A patch of protein surface that mixes exposed hydrophobic groups with lysines poses a chemical problem: a binder must cover the greasy side chains without stranding the neighbouring charges away from water. The largely helical site considered here, on the DNA protection during starvation protein from Mycoplasmatota, was of this kind. All structures and binding effects described were predicted by computation, and none was measured in a laboratory.

The target sequence, possibly a single domain of the protein, was: MMVKMLNQLQASLTIFYANAKNFHWNLQDIDFLLIHKYTDKLAQKTNDFIDEIAEKVRALDKIAISSFSEISQNSSFEQFPSKIWTTEEVLDKLASQIEKIIEICKEIQQSQASEIDYLVYPLIDEIVLYFHKELWKVYAQKPSS

The starting design was a 63-residue minibinder: MKLSEEFRAFLESLRALIRGEGGPENIVYVPPSELSPEEFEAYAEFLFSDEDPLEYVERMLNQ

Mutations were chosen by a script, and each variant was built on the best design so far, termed the current lead. Residues belong to the binder unless identified as the target's.

The first variant changed Phe10 to Tyr and Pro53 to Ala. Phe10, in the first helix, had rested on target Ala140, and Pro53, in the third, on the target's Lys133 and Trp136. The pair amounted to a large loss for predicted binding. No reliable complex emerged, so the cost could have come from the added hydroxyl, the loss of the rigid proline ring, or both.

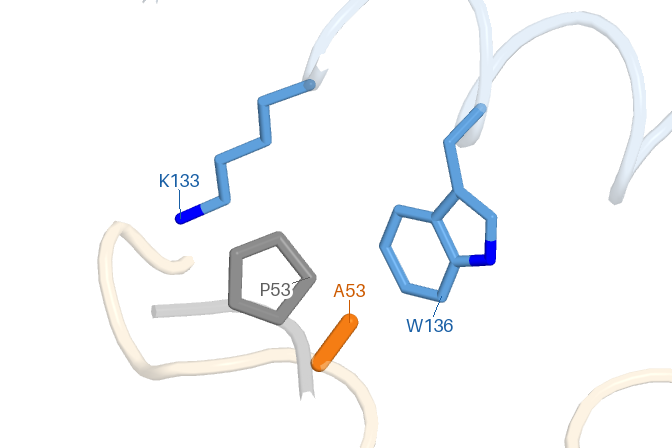
Pro53 to Ala beside target Lys133 and Trp136, with the old side chain in gray, the new one in orange and target residues in blue. In every panel, a dashed line is a polar contact in that particular model; the text counts only contacts that most of the models share.

Two loop mutations followed, Pro24 to Ile and Asp50 to Lys. The proline had lain against target Tyr139, while the aspartate had grazed target Lys133. Grafting them onto the current lead greatly loosened its predicted grip. The binder could not be placed with confidence; an altered loop shape and repulsion between lysines were both plausible causes.

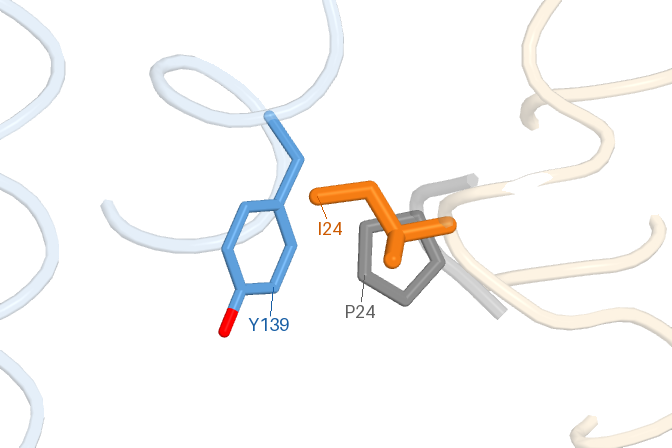
Pro24 to Ile near target Tyr139, superimposed on the earlier design's pose.

The next variant combined Ile18 to Val, Tyr29 to Glu, Phe46 to Trp and Leu47 to Tyr. Ile18 had contacted target Trp136, and Tyr29 the target's Gln141, Lys142 and Pro143. In the second helix, Phe46 and Leu47 had together covered target Lys137, Ala140 and Gln141, with backbone hydrogen bonds to target Lys137 and Lys41. The computed verdict was strongly detrimental. The binding geometry was left uncertain, perhaps because larger rings crowded the second helix or because packing was lost elsewhere.

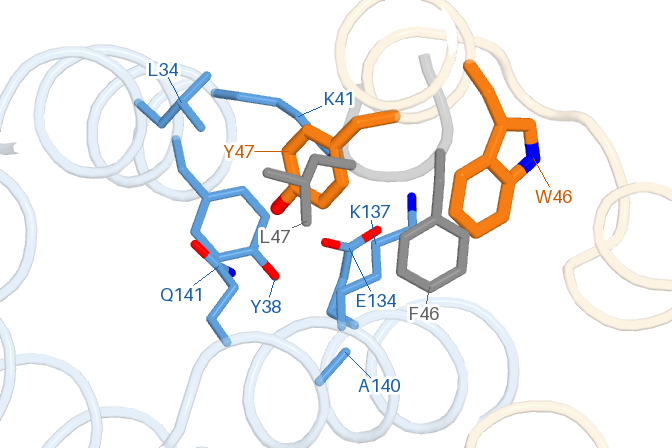
Leu47 to Tyr and Phe46 to Trp, overlaid on the earlier pose, among target residues including Leu34, Lys137 and Gln141.

Leu17 to Gln, Phe46 to His, Ser49 to Lys and Pro53 to Lys were then made together. Leu17 had sat against the target's Trp136 and Tyr139, and Pro53 against its Lys133 and Trp136, while Phe46 and Ser49 had formed backbone hydrogen bonds to target Lys137. In the model, this was a major loss for binding. No dependable arrangement was found, plausibly because polar groups replaced hydrophobic ones and positive charge was added near target lysines.

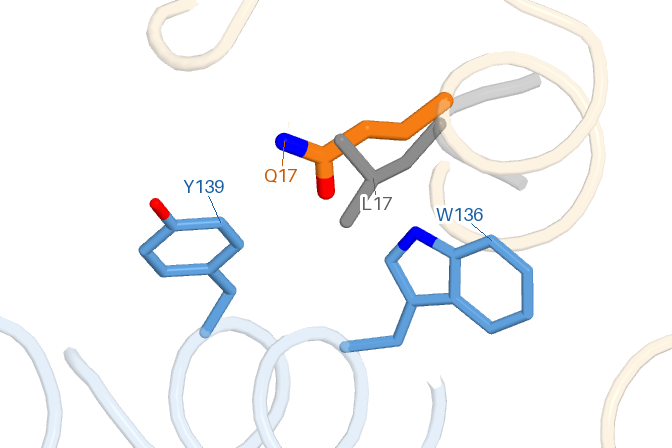
Leu17 to Gln beside target Trp136 and Tyr139, placed in the earlier pose.

Another variant paired Ser33 to His with Tyr43 to Gln. The loop serine had brushed target Asp31, and the tyrosine, in the second helix, had leaned on target Leu34. These mutations sharply weakened the expected hold on the target. His33 only skimmed target Ile30, as Gln43 did target Ala140. Phe40 lost target Leu34, which Leu47 and Phe48 now met, and Leu47 also reached target Tyr38. The rearrangement suggested that the helix sat less favourably without the tyrosine ring, although His33 may have contributed.

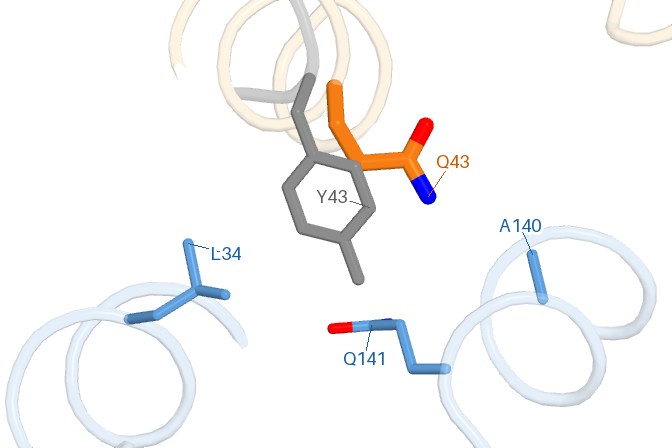
Tyr43 to Gln with target Leu34, Ala140 and Gln141.

Glu25 to Gly was next combined with Tyr43 to Glu, replacing a loop residue in faint contact with target Ser144 and, again, the ring on target Leu34. The prediction was heavily unfavourable. It yielded no trustworthy complex, but a carboxylate would be a poor partner for leucine, and glycine may have slackened the loop.

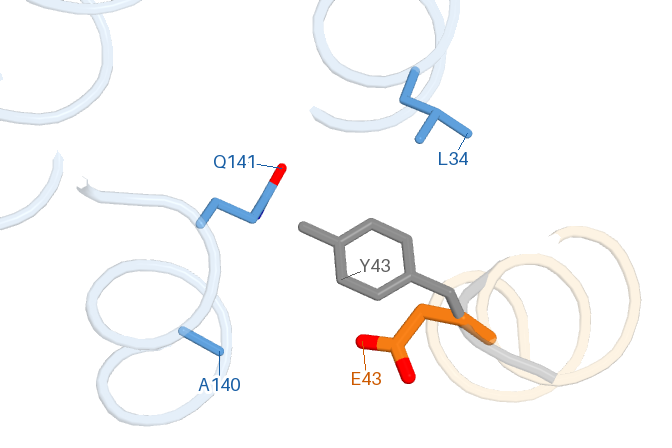
Tyr43 to Glu, superimposed on the earlier pose, with target Leu34, Ala140 and Gln141.

The seventh variant carried Ile18 to Tyr, Pro24 to Trp, Phe46 to Ala and Leu47 to Trp. The first two positions had touched target Trp136 and Tyr139 respectively, and the other two the target's Lys41, Lys137, Ala140 and Gln141. The set represented a severe loss for modelled binding. With the pose uncertain, crowding by the new rings could not be distinguished from a cavity left by Phe46.

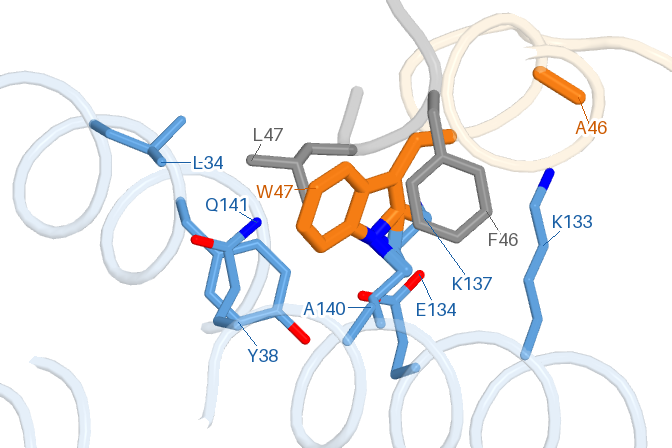
Leu47 to Trp and Phe46 to Ala among target residues including Leu34, Lys137 and Ala140.

Ile18 to Met was tested alone, at the first-helix position facing target Trp136. Introducing it improved the predicted grip, and this variant became the current lead. Met18 kept the tryptophan contact, Ile27 gained packing against target Tyr139, and Asp52 formed a salt bridge with target Lys133, although Phe48 lost target Lys41. The flexible, unbranched methionine probably fitted the indole ring more easily, allowing other residues to settle.

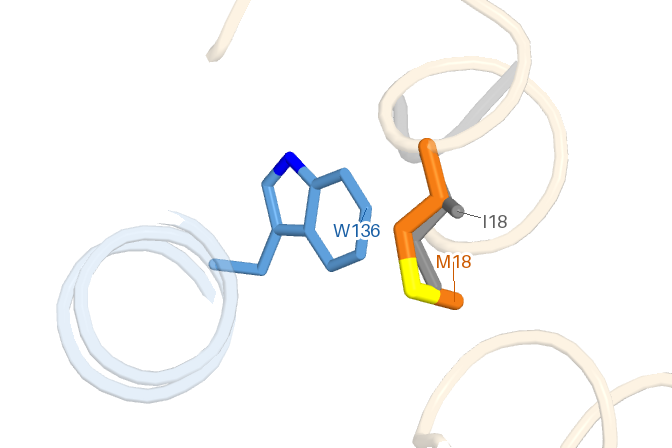
Ile18 to Met beside target Trp136.

On that background came Phe40 to Tyr and Glu55 to Asp. Phe40, in the second helix, had contacted target Leu34, whereas Glu55, in the third, had no lasting target partner. The computed verdict was beneficial, and both mutations were carried forward. Tyr40 still lay against the leucine and Asp55 remained unengaged, so the contacts did not explain the gain.

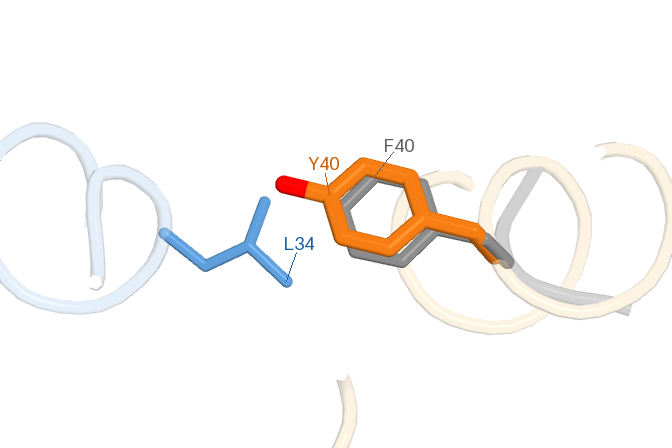
Phe40 to Tyr beside target Leu34.

The following variant comprised Leu14 to Met, Ile27 to Ala, Tyr40 to Phe and Leu47 to Ala. Leu14 had met target Ala140, Ile27 target Tyr139 and Ser144, and Tyr40 target Leu34; Leu47 had rested on target Gln141 while making its backbone hydrogen bonds. The result was a substantial loss for predicted binding. No convincing complex was obtained. The alanines may have removed too much hydrophobic surface, but no mutation could be blamed individually.

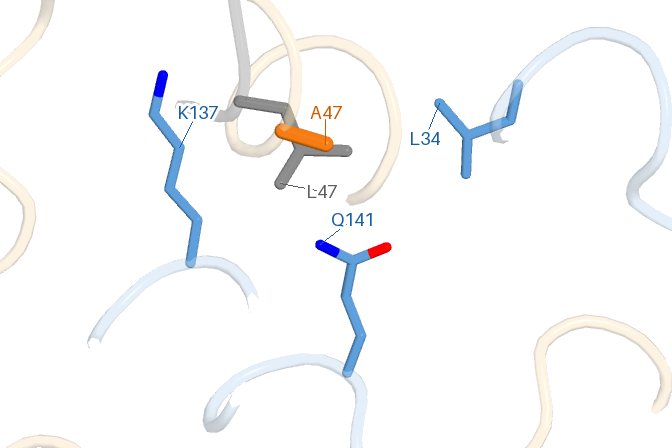
Leu47 to Ala with target Leu34, Lys137 and Gln141.

Ile27 to Val was then paired with Met60 to Val. The loop isoleucine had packed against target Tyr139 and made a backbone hydrogen bond to target Ser144, while Met60, in the third helix, had no persistent target contact. Adding the pair left the modelled grip about the same, and the current lead was retained. Val27 only grazed the target's Tyr139, Ala140 and Ser144, suggesting that the fuller isoleucine contact was dispensable.

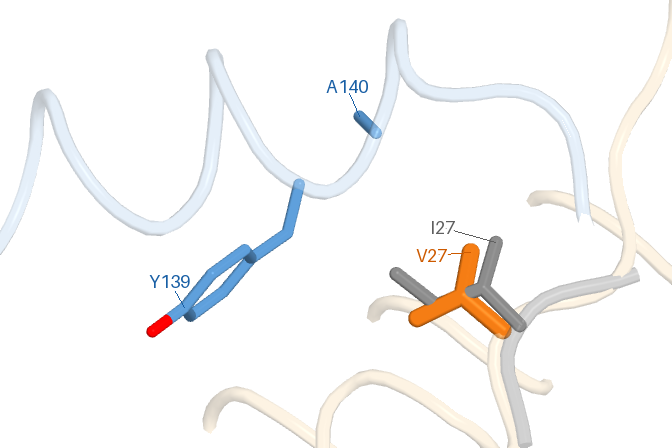
Ile27 to Val with target Tyr139 and Ala140.

Ile27 to Val and Met60 to Val reappeared alongside Phe10 to Lys and Gly22 to Ser. Phe10 had covered target Ala140, and Gly22, in a loop, had no regular target partner. The prediction was favourable, and all four entered the current lead. Lys10 and Tyr43 now hydrogen-bonded to the backbone of target Ala140, while Val27 made only light contact and Ser22 and Val60 none that lasted. Since the valines had been neutral together, the new bonds offered the likeliest explanation, though a contribution from Ser22 could not be excluded.

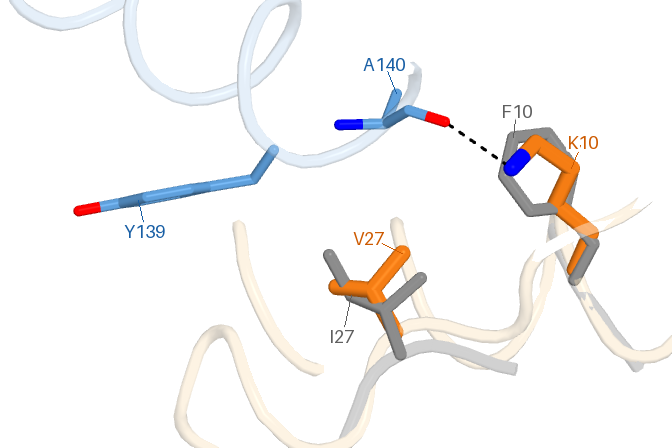
Ile27 to Val and Phe10 to Lys with target Tyr139 and Ala140.

Glu34 to Asp shortened a loop residue that had no sustained contact with the target. Computationally, it was a non-event for binding and was not adopted. Asp34 likewise found no partner, and keeping the same charge outside the interface presumably changed little.

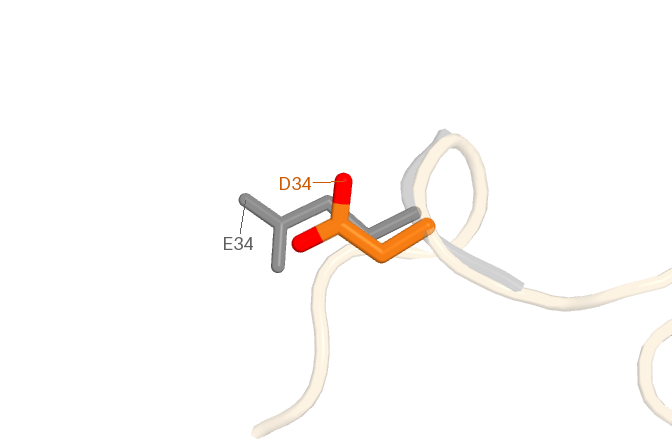
Glu34 to Asp, with no target residue close enough to be drawn.

Glu34 to Asp then returned with Glu45 to Asp, Ser49 to Gly and Tyr56 to Ile. Of the old residues, only Ser49 had steadily engaged the target, through a backbone hydrogen bond to its Lys137. Grafting these onto the current lead tightened its predicted hold, and all were kept. Gly49 merely brushed that lysine, and Tyr29 exchanged packing against target Gln141 for target Ser144. These contacts gave no clear explanation, although glycine may have eased the turn after the second helix.

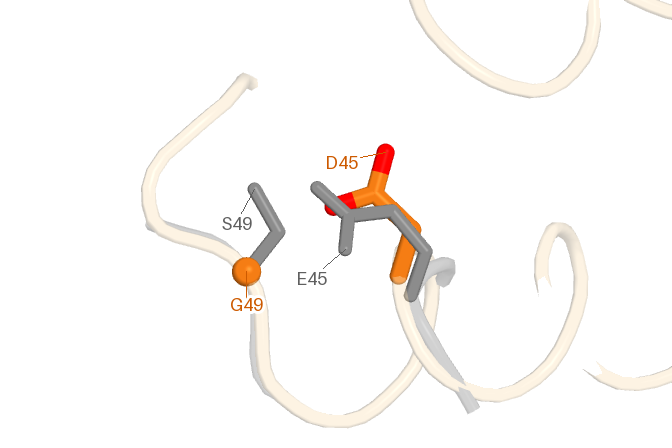
Ser49 to Gly and Glu45 to Asp, with no target residue near enough to show.

Lys10 to Leu replaced a side chain hydrogen-bonded to the backbone of target Ala140. The modelled verdict was strongly detrimental. Leu10 scarcely reached the alanine, and Tyr29 regained target Gln141 while losing target Ser144 and a hydrogen bond it had been making to target Asp31. A leucine side chain cannot donate a hydrogen bond, which probably accounted for part of the cost.

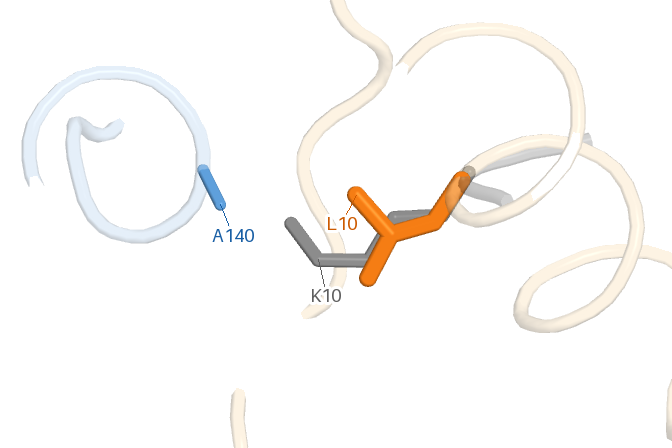
Lys10 to Leu beside target Ala140.

One helical turn away, Leu14 to Phe enlarged another residue resting on target Ala140. This was a large loss for expected binding. Phe14 maintained the contact, so the cause was not evident, though the rigid ring may have been too bulky for the space.

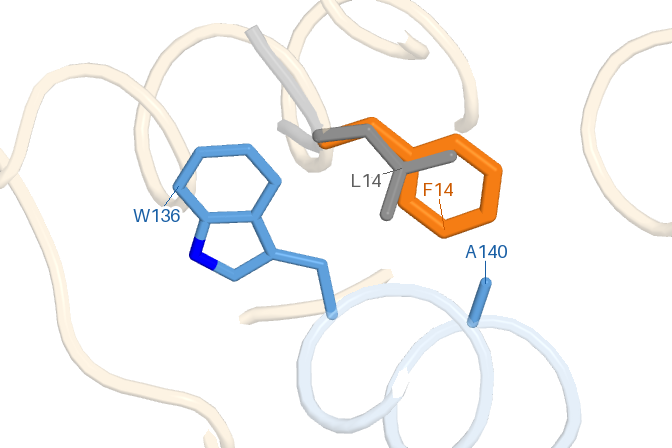
Leu14 to Phe with target Trp136 and Ala140.

A further variant combined Val27 to Ser, Tyr43 to Gln, Phe48 to Met and Asp52 to Glu. In the current lead, Val27 lay against target Tyr139, Tyr43 bridged target Leu34 and Ala140, Phe48 covered target Leu34, Lys37 and Tyr38, and Asp52 paired with target Lys133. Together the mutations greatly loosened the computed grip. No reliable placement remained. Loss of aromatic packing was a reasonable suspect, since every variant lacking Tyr43 had fared badly, though none had changed it alone.

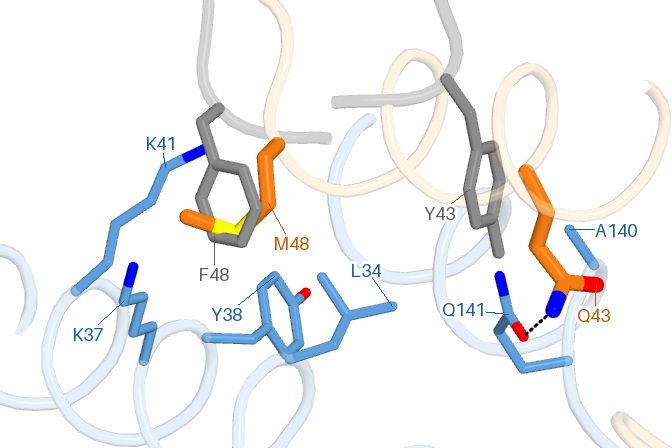
Phe48 to Met and Tyr43 to Gln among target residues including Leu34, Tyr38 and Ala140.

Lys10 to His put an imidazole in place of the amine bonded to the backbone of target Ala140. The predicted effect was detrimental, though not drastic. His10 packed against the alanine without that bond, Tyr43 lost its own bond there, and Tyr29 again traded target Asp31 and Ser144 for target Gln141. Histidine apparently lacked the reach and flexibility to stand in for lysine.

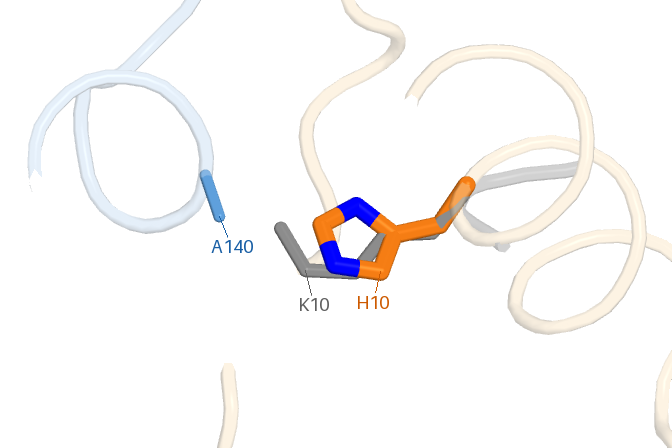
Lys10 to His beside target Ala140.

The best design overall was therefore the fourteenth variant, which had a confidently modelled interface and was predicted to bind far better than the starting design. It carried Phe10 to Lys, Ile18 to Met, Gly22 to Ser, Ile27 to Val, Glu34 to Asp, Phe40 to Tyr, Glu45 to Asp, Ser49 to Gly, Glu55 to Asp, Tyr56 to Ile and Met60 to Val.

Its sequence was: MKLSEEFRAKLESLRALMRGESGPENVVYVPPSDLSPEEYEAYADFLFGDEDPLDIVERVLNQ

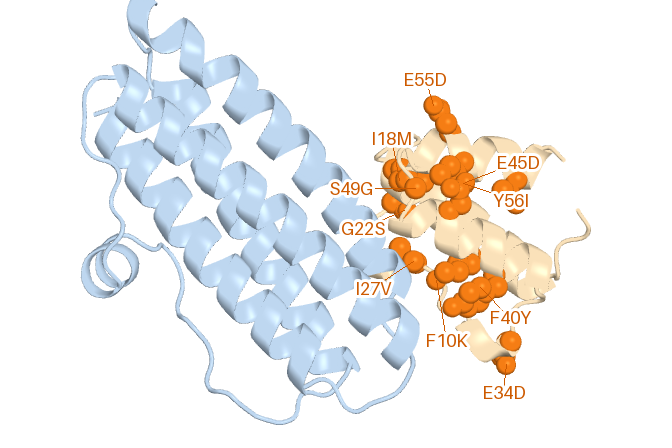
The whole final complex, with the target in pale blue, the binder in pale orange and side chains that differ from the start as orange spheres.

Taken together, the predictions favoured hydrophobic cover for two target regions. Leu17, Met18, Pro24, Val27 and Pro53 covered the target's Trp136 and Tyr139, with methionine preferred to isoleucine at position 18. Pro32, Leu47 and the aromatic Tyr40, Tyr43 and Phe48 gathered around target Leu34. Leu14 and Phe46 rested on target Ala140, and Tyr29 lay along the target's terminal loop. The favoured polar contacts were hydrogen bonds from Lys10 and Tyr43 to the backbone of target Ala140, backbone bonds from Phe46 and Leu47 to target Lys137, and an acidic Asp52 opposite target Lys133. The clearest substitutions to avoid were leucine or histidine at position 10 and phenylalanine at position 14. On the weaker evidence of combined mutations, the predictions also favoured retaining Pro24, Pro53 and the ring of Tyr43, and preserving the size and hydrophobic character of Phe46 and Leu47.